Student: The target is a bacterial transposon-transfer assisting protein: MGKFTVEEVNLMCVFEGQDRKGMIADIKNVIPHIQDSEMLELAGQVLGKLENMSDEEFAEIELEAAE

The starting antibody Fv is: VH: EVQLVESGGGLVQPGGSLRLSCAASGFTLDNVLINWVRQAPGKGLEWVGEIFNWNDWEQTHYAESVKGRFTISRDDSKNSLYLQMNSLKTEDTAVYYCARFIRRDDDSDNEDDKKDPWGQGTTVTVSS VL: DIVMTQTPLSLSVTPGQPASISCKSSQSRKYEFLPEGINWVLQKPGQSPQRLIYEVSNRVSGVPDRFSGSGSGTDFTLKISRVEAEDVGVYYCMQQSGYSTFGQGTKLEIK

The two are predicted to dock like this:
Amino acid sequence: MGKFTVEEVNLMCVFEGQDRKGMIADIKNVIPHIQDSEMLELAGQVLGKLENMSDEEFAEIELEAAE
Amino acid sequence: EVQLVESGGGLVQPGGSLRLSCAASGFTLDNVLINWVRQAPGKGLEWVGEIFNWNDWEQTHYAESVKGRFTISRDDSKNSLYLQMNSLKTEDTAVYYCARFIRRDDDSDNEDDKKDPWGQGTTVTVSS
Amino acid sequence: DIVMTQTPLSLSVTPGQPASISCKSSQSRKYEFLPEGINWVLQKPGQSPQRLIYEVSNRVSGVPDRFSGSGSGTDFTLKISRVEAEDVGVYYCMQQSGYSTFGQGTKLEIK
């Protein structure tokens, strides 16, 4: 959890059930079609963090939507 | 006035390469979604690919039929996009269009920011 | 792969009468936080295509209000309340997601 904010975890939960590389690919696929600027910024932040972590670090993340 | 103009079409043999240009005027290429769409003679529209740039990020996506052979790029100094087409097949014969698809969330007073320009098309013929 | 299926493929309409075109998607949108990326595109004879409707129901600037889009899930419809001679052409539905696909097209003719 310490690597991601609550808002970032909530976005990642939309893509749950993926390994790290699958989540990266799914987020990249939707980015051109995100119309909300705050959501687009959030997606970019998540992508950056996912690309800079290992698969082992990713596997330790507990994805639980806060709201 | 917003405008897109395609160029670079021509006759090429199977296996050859060709680069199409899409010149934009009246807007910059940041925070816009540009699609490449083609139409084979007597056929319907087929999506080829897209490019979207924002905040140092660039995303491109391609139809499966062209993936690995076609590449979309941009040149900000010329305010232009390119479609590099390699390993061309007779099935790639078509009129090629570029088009801007406007983003919904823009509250600009400028009507040109709310338009979806399409180019007039450039013809590619792949034939032996 | 998402397949967009249009019906009818051809439509002949008396001027002033309504027209309706159906578009069915093989899949619903994958992510509910995104708008449904359904567009309607018209290609008039001898012209470049033009987008009429985006995100199911929003008219592009300059498109007459006799054009309306509706639908959700996998079923979408374009309606023309009163067809005019200038409306002839081929109408395509188009989905947008990680990649995009067009339907087969519906040719509108005046009777």
């Amino acid at each position: 959890m310490g690597k991601f904010t609550v808002e970032e975890v909530n976005l990642m939960c939309v893509f749950e059930g993926q390994d790290r590389k699958g989540m990266i690919a799914d987020i990249k696929n939707v980015i051109p079609h995100i119309q909300d600027s705050e959501m687009l910024e959030l997606a970019g932040q998540v992508l950056g963090k996912l690309e800079n972590m290992s698969d082992e670090e990713f596997a330790e993340i507990e994805l639980e939507a806060a709201e | 006035e917003v405008q897109l103009v395609e160029s670079g079409g021509g006759l090429v043999q199977p296996g050859g390469s060709l680069r199409l240009s899409c010149a934009a005027s009246g807007f910059t290429l940041d925070n816009v979604l540009i699609n490449w769409v083609r139409q084979a003679p007597g056929k319907g529209l087929e999506w080829v690919g897209e490019i979207f740039n924002w905040n140092d990020w660039e995303q491109t996506h391609y139809a499966e039929s062209v993936k690995g052979r076609f590449t979309i790029s941009r040149d900000d100094s010329k305010n232009s996009l390119y479609l590099q087409m390699n390993s061309l097949k007779t099935e790639d014969t078509a009129v090629y269009y570029c088009a801007r698809f406007i983003r919904r969330d823009d509250d600009s007073d400028n009507e040109d920011d709310k338009k979806d320009p399409w180019g007039q098309g450039t013809t590619v013929t792949v034939s032996s | 792969d998402i397949v967009m299926t249009q019906t009818p493929l051809s439509l002949s309409v008396t001027p002033g009468q309504p027209a309706s075109i159906s578009c069915k998607s093989s899949q619903s949108r994958k992510y509910e936080f995104l708008p449904e990326g359904i567009n309607w595109v018209l290609q008039k004879p001898g012209q470049s295509p033009q987008r009429l409707i985006y995100e199911v129901s929003n008219r592009v600037s300059g498109v007459p209000d006799r054009f309306s889009g509706s639908g959700s899930g996998t079923d979408f419809t374009l309606k023309i309340s009163r067809v005019e001679a200038e409306d002839v052409g081929v109408y395509y539905c188009m989905q947008q997601s990680g990649y995009s696909t067009f339907g087969q097209g519906t040719k509108l003719e005046i009777k």

Tutor: All structures and outcomes here are computed predictions, not measurements.

Student: Numbering each chain sequentially, with H: for heavy, L: for light and target residues unprefixed, which way does affinity move with H:Trp57Asn/L:Gln96His?

Tutor: It is predicted to stay put. H:Trp57's contact with Leu47 disappears, while L:His96 rests against His33 as glutamine does. The large ring seems dispensable. The start remains the incumbent, our best design so far.

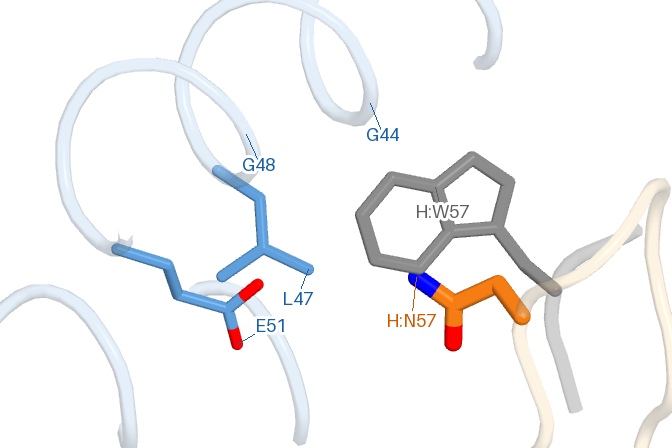
H:Trp57Asn near Gly44, Leu47 and Glu51, with the old side chain gray, the new one orange and target residues blue. The close-ups each come from a single predicted structure, whose polar contacts are dashed; some don't hold up in repeat predictions, and the text doesn't count them.

Student: Does H:Asn55Leu/L:Ser97Glu/L:Gly98Asn bind more tightly than the incumbent?

Tutor: No, predicted binding is essentially unchanged. L:Ser97's backbone hydrogen bond to His33 goes, as do glancing contacts from H:Asn55 to Glu41 and from L:Gly98 to Asn29 and His33. These apparently contribute little.

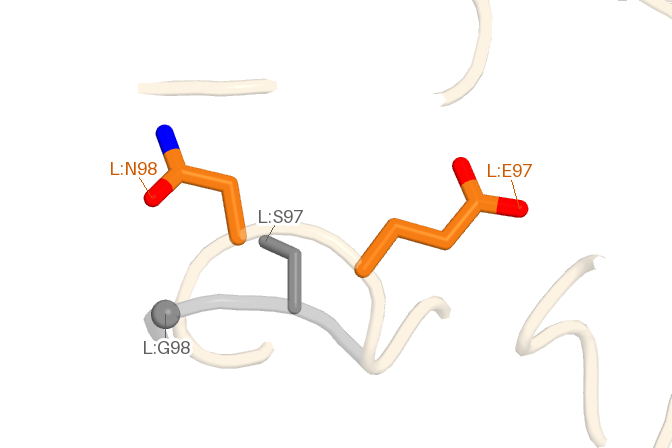
L:Ser97Glu/L:Gly98Asn, with the old binder overlaid on the new pose and no target residue close enough to draw.

Student: How does H:Asn55His/H:Gln59Asp/L:Lys30Asn compare?

Tutor: It is predicted to bind more weakly. H:Asp59 still lies against Lys28, H:His55 still grazes Glu41, and L:30 has no lasting contact either way. The contacts don't explain the drop.

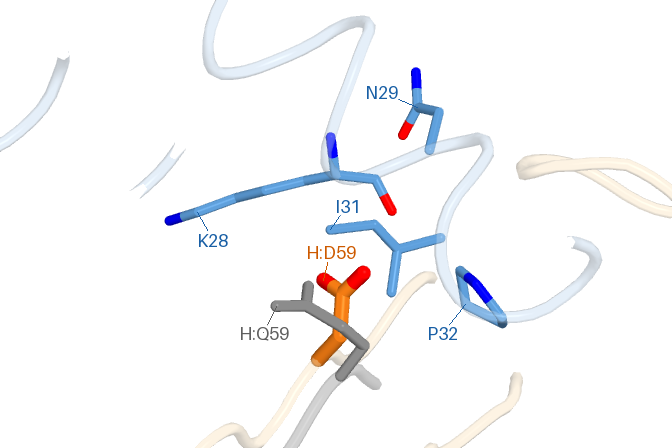
H:Gln59Asp beside Lys28, Asn29, Ile31 and Pro32.

Student: Would H:Trp57Leu/H:Arg104Gly hurt binding?

Tutor: No, it is expected to help, and this candidate becomes the incumbent. H:Leu57 keeps Leu47 and adds Ile31, so a branched aliphatic side chain may fit these hydrophobic neighbours better. H:104 bonds to Gln35 through its backbone, which glycine preserves. Either edit could be responsible.

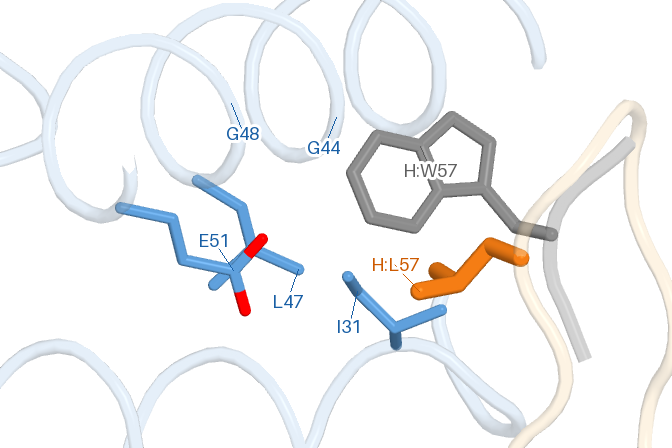
H:Trp57Leu near Ile31, Gly44 and Leu47.

Student: Is H:Phe52Glu/H:Trp54Lys beneficial, detrimental or neutral?

Tutor: Strongly detrimental, by prediction. In the incumbent, H:Phe52 covers Ile31, Pro32 and Leu40, while H:Trp54 meets Leu40, Glu41 and Gly44. The candidate cannot be placed reliably, so its contacts are unknown. Burying charges against this largely nonpolar patch is probably costly, because they must shed water.

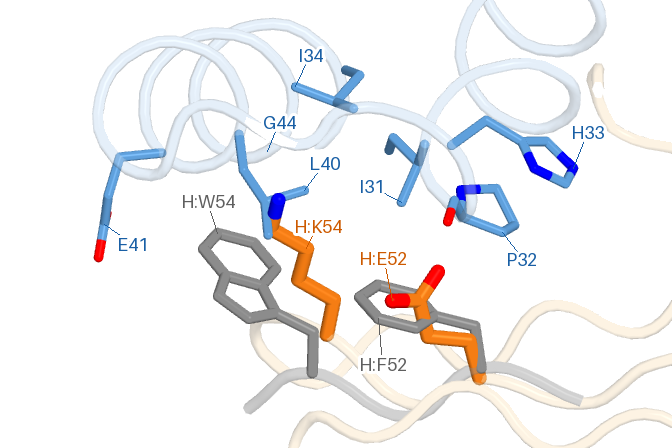
H:Phe52Glu/H:Trp54Lys overlaid on the earlier pose, near Ile31, Pro32, Leu40 and Glu41.

Student: Which way does affinity move with H:Asn55Ser/H:Ile102Leu?

Tutor: Nowhere much, as modelled, so the incumbent stays. Neither position steadily touches the target before or after, which may be why these mild swaps are tolerated.

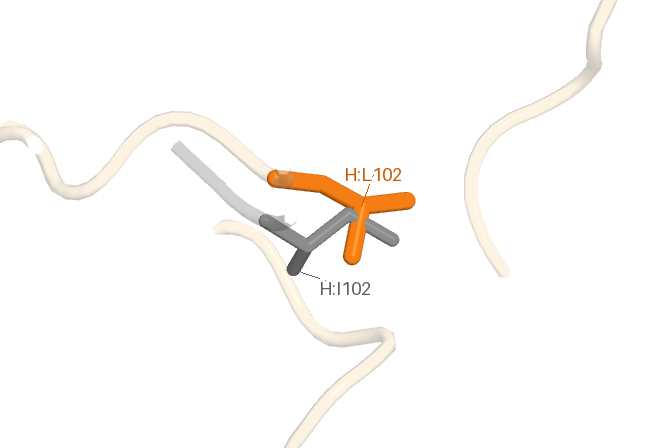
H:Ile102Leu, with no target residue close enough to draw.

Student: Does H:Arg103Tyr/L:Tyr31His bind more tightly?

Tutor: No, predicted binding is far weaker. H:103 trades a hydrogen bond to Ile34's backbone for contact with Leu40. L:Tyr31 spans Val14, Phe15 and Val30, whereas the smaller histidine reaches only Val14. Neighbouring contacts shift too, with L:Phe33 also losing Phe15. Poorer hydrophobic coverage and the missing arginine could both matter.

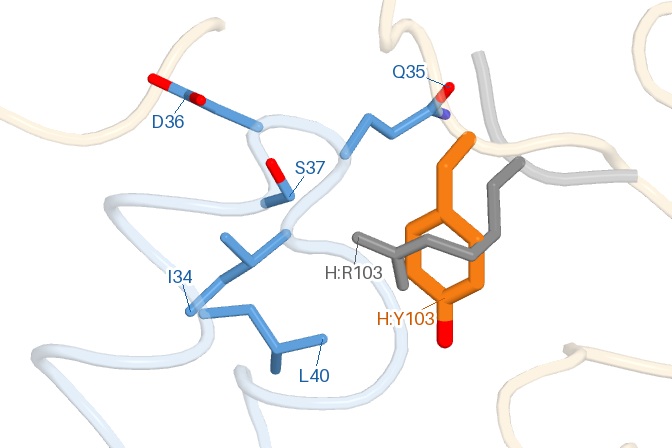
H:Arg103Tyr beside Ile34, Gln35, Ser37 and Leu40.

Student: How does H:Gln59Thr/H:Ile102Val/L:Phe33Leu compare with the incumbent?

Tutor: It is predicted to bind more tightly, and all three edits carry forward. H:Thr59 keeps Lys28 but loses Pro32, and H:Val102 newly brushes Gln35. L:Leu33 retains Val14, giving up phenylalanine's contacts with Leu11, Phe15, Ile34 and Met39. Elsewhere, H:Leu33 gains Pro32, H:Asp105 gains Ser37, H:Arg103 swaps its Ile34 bond for packing against Leu40, and H:His61 loses packing. These mixed changes offer no clear explanation.

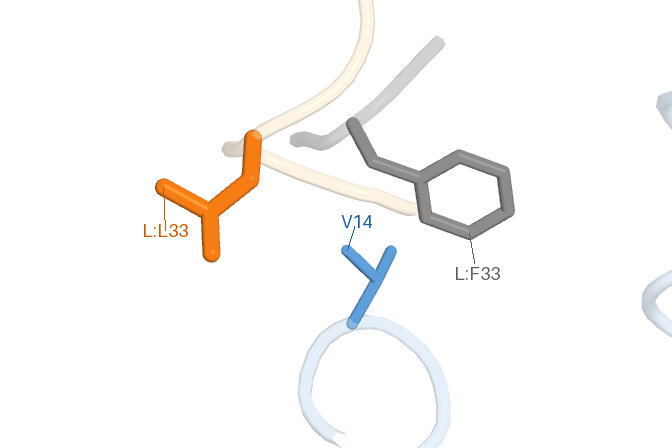
L:Phe33Leu beside Val14, with the old binder overlaid on the new pose.

Student: Would H:Leu33Ser/H:Arg103His hurt?

Tutor: Yes, it's predicted to hurt badly. The incumbent's H:Leu33 touches Pro32, and H:Arg103 lies along Gln35 and Leu40. No trustworthy arrangement emerges for the candidate, but serine offers less nonpolar surface and histidine lacks arginine's reach, so either might loosen the fit.

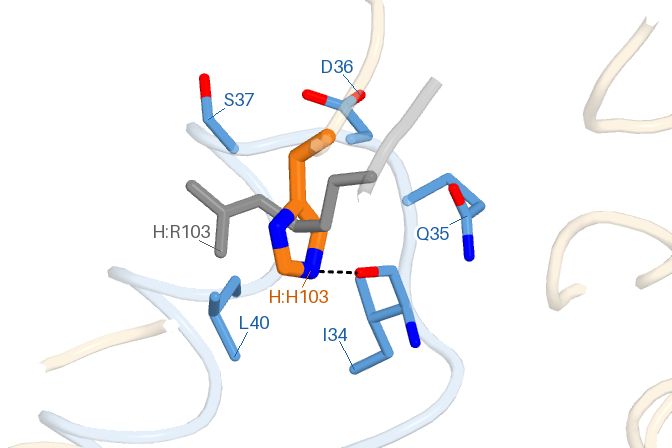
H:Arg103His with Ile34, Gln35, Ser37 and Leu40.

Student: Which label suits L:Lys30Val/L:Gln96Glu/L:Gly98Phe: beneficial, detrimental or neutral?

Tutor: Neutral, by prediction, so it isn't kept. Valine removes L:Lys30's salt bridge with Asp26. L:Glu96 stays against His33 and adds a hydrogen bond, while L:Phe98 replaces a backbone bond to Asn29 with packing. Gains and losses may cancel.

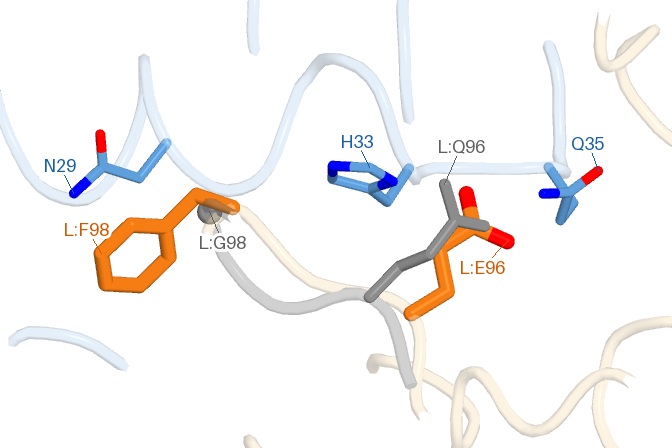
L:Gln96Glu/L:Gly98Phe near Asn29, His33 and Gln35.

Student: Where does affinity go with H:Phe52Leu/L:Leu34Trp?

Tutor: Downward, as computed. H:Leu52 keeps Ile31 and Pro32 but misses Leu40. L:Trp34, despite its bulk, keeps Val30 and loses Val14. H:Leu57 also leaves Ile31 and Leu47 for Lys28. Both hydrophobic patches may be less well covered.

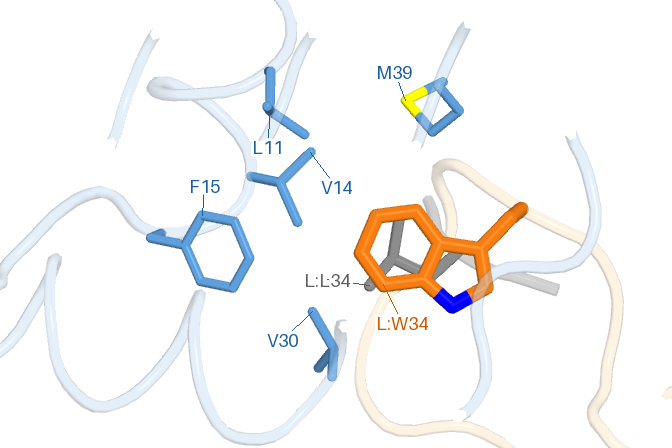
L:Leu34Trp near Val14, Phe15 and Val30.

Student: Does H:Phe52Thr/L:Gln96Ser bind more tightly?

Tutor: No, modelled binding is far weaker, with no dependable placement on the target. Threonine is probably too small to replace the ring across Ile31, Pro32 and Leu40, and serine may fall short of His33, which L:Gln96 touches. Their effects can't be separated.

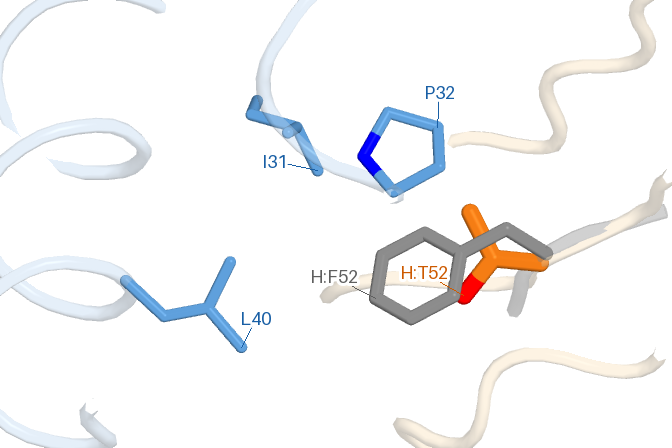
H:Phe52Thr with Ile31, Pro32 and Leu40.

Student: How does H:Phe52Trp/H:Thr59Glu compare?

Tutor: It is predicted to bind more tightly and becomes the incumbent. H:Trp52 meets the same Ile31, Pro32 and Leu40, perhaps more fully with its broader ring. H:Glu59 stays against Lys28, where its charge could help, although no salt bridge appears. H:Glu50 gains packing with His33, and H:His61 with Asn29 and Pro32, while H:Trp54 loses Gly44 and H:Leu57 loses Ile31. Neither edit can take sole credit.

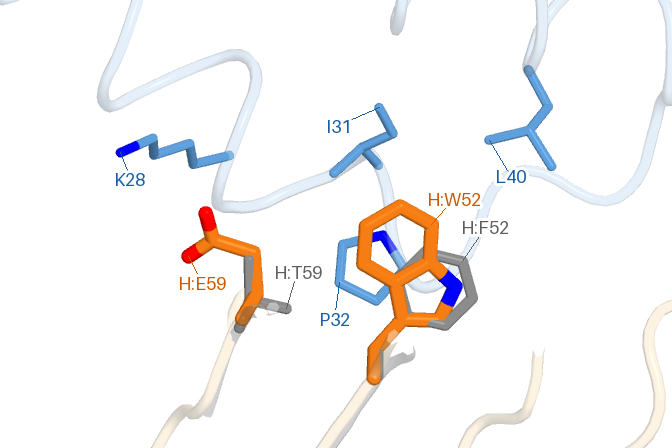
H:Phe52Trp/H:Thr59Glu beside Lys28, Ile31, Pro32 and Leu40.

Student: Would H:Leu33Phe/H:Trp54Gln hurt?

Tutor: Yes, the predicted loss is large. H:Phe33 presses against Pro32 and His33, which leucine only skims, while H:Gln54 keeps Leu40 but loses Glu41. H:Glu50 loses its hold on His33, and H:Arg103 loses Ile34. Crowding near His33, the missing tryptophan surface, or both could be responsible.

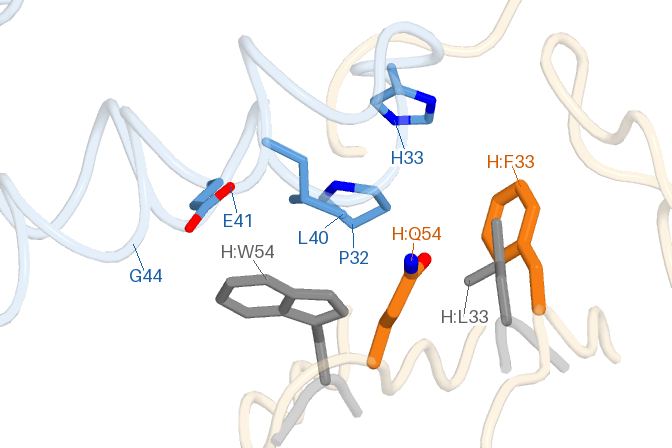
H:Leu33Phe/H:Trp54Gln near Pro32, His33, Leu40 and Glu41.

Student: Is H:Val102Glu/H:Asp105Leu/L:Gly98Lys beneficial, detrimental or neutral?

Tutor: Detrimental, as modelled. H:Asp105 hydrogen-bonds to Gln35 and Ser37, whereas leucine makes no lasting contact. L:Lys98 loses glycine's backbone bond to Asn29, H:Glu102 loses a faint touch on Gln35, and H:Glu50's bond to His33 goes too. These losses may outweigh any relief from removing a negative charge beside Asp36.

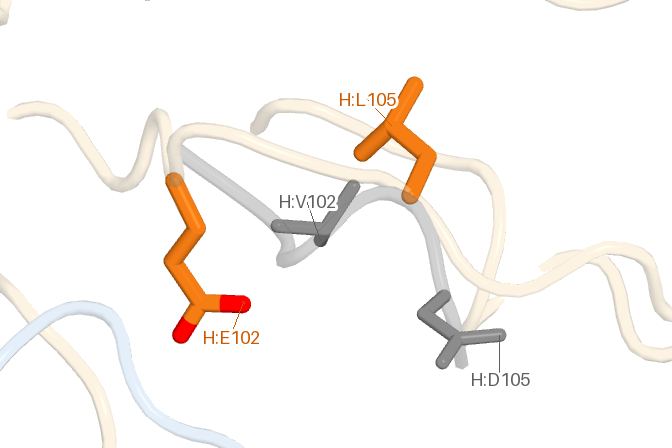
H:Val102Glu/H:Asp105Leu, with the old binder overlaid on the new pose and no target residue close enough to draw.

Student: Which design is best overall?

Tutor: The one carrying H:Phe52Trp/H:Trp57Leu/H:Gln59Glu/H:Ile102Val/H:Arg104Gly/L:Phe33Leu. It is predicted to bind far better than the start, with moderate confidence in the interface. Its sequence is: VH: EVQLVESGGGLVQPGGSLRLSCAASGFTLDNVLINWVRQAPGKGLEWVGEIWNWNDLEETHYAESVKGRFTISRDDSKNSLYLQMNSLKTEDTAVYYCARFVRGDDDSDNEDDKKDPWGQGTTVTVSS VL: DIVMTQTPLSLSVTPGQPASISCKSSQSRKYELLPEGINWVLQKPGQSPQRLIYEVSNRVSGVPDRFSGSGSGTDFTLKISRVEAEDVGVYYCMQQSGYSTFGQGTKLEIK

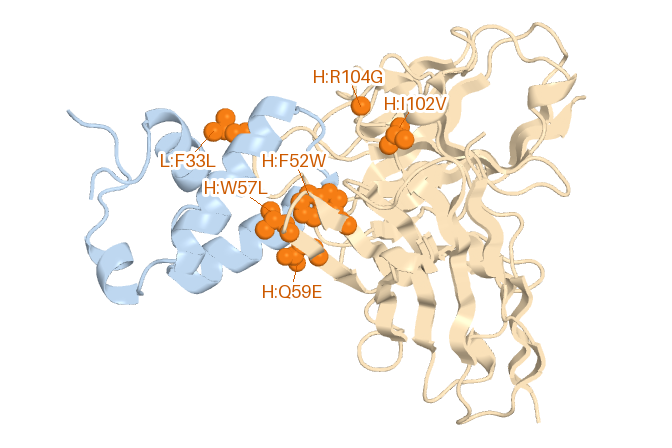
The whole final complex, with the target pale blue, the binder pale orange and side chains that differ from the start as orange spheres.

Student: What does this target want from a binder?

Tutor: The predictions favor covering two hydrophobic patches. Around Ile31, Pro32, Leu40 and Leu47, they favor large aromatics at H:52 and H:54, with leucine at H:57. Over Val14, Phe15 and Val30, they favor L:Tyr31 beside leucines at L:33 and L:34.

Polar contacts complete the modelled site. H:Glu50 bonds to His33, H:His61 and L:Gly98's backbone bond to Asn29, and L:Lys30 pairs with Asp26, though the light-chain bonds seem exchangeable. The loop carrying H:Arg103, H:Gly104 and H:Asp105 holds Gln35 through Ser37, largely by hydrogen bonds involving backbone atoms.

The predictions disfavor candidates that remove the rings at H:52 or H:54, replace H:Arg103, H:Asp105 or L:Tyr31, or add bulk at H:33 or L:34. Because every candidate combines edits, each single-position preference remains an inference.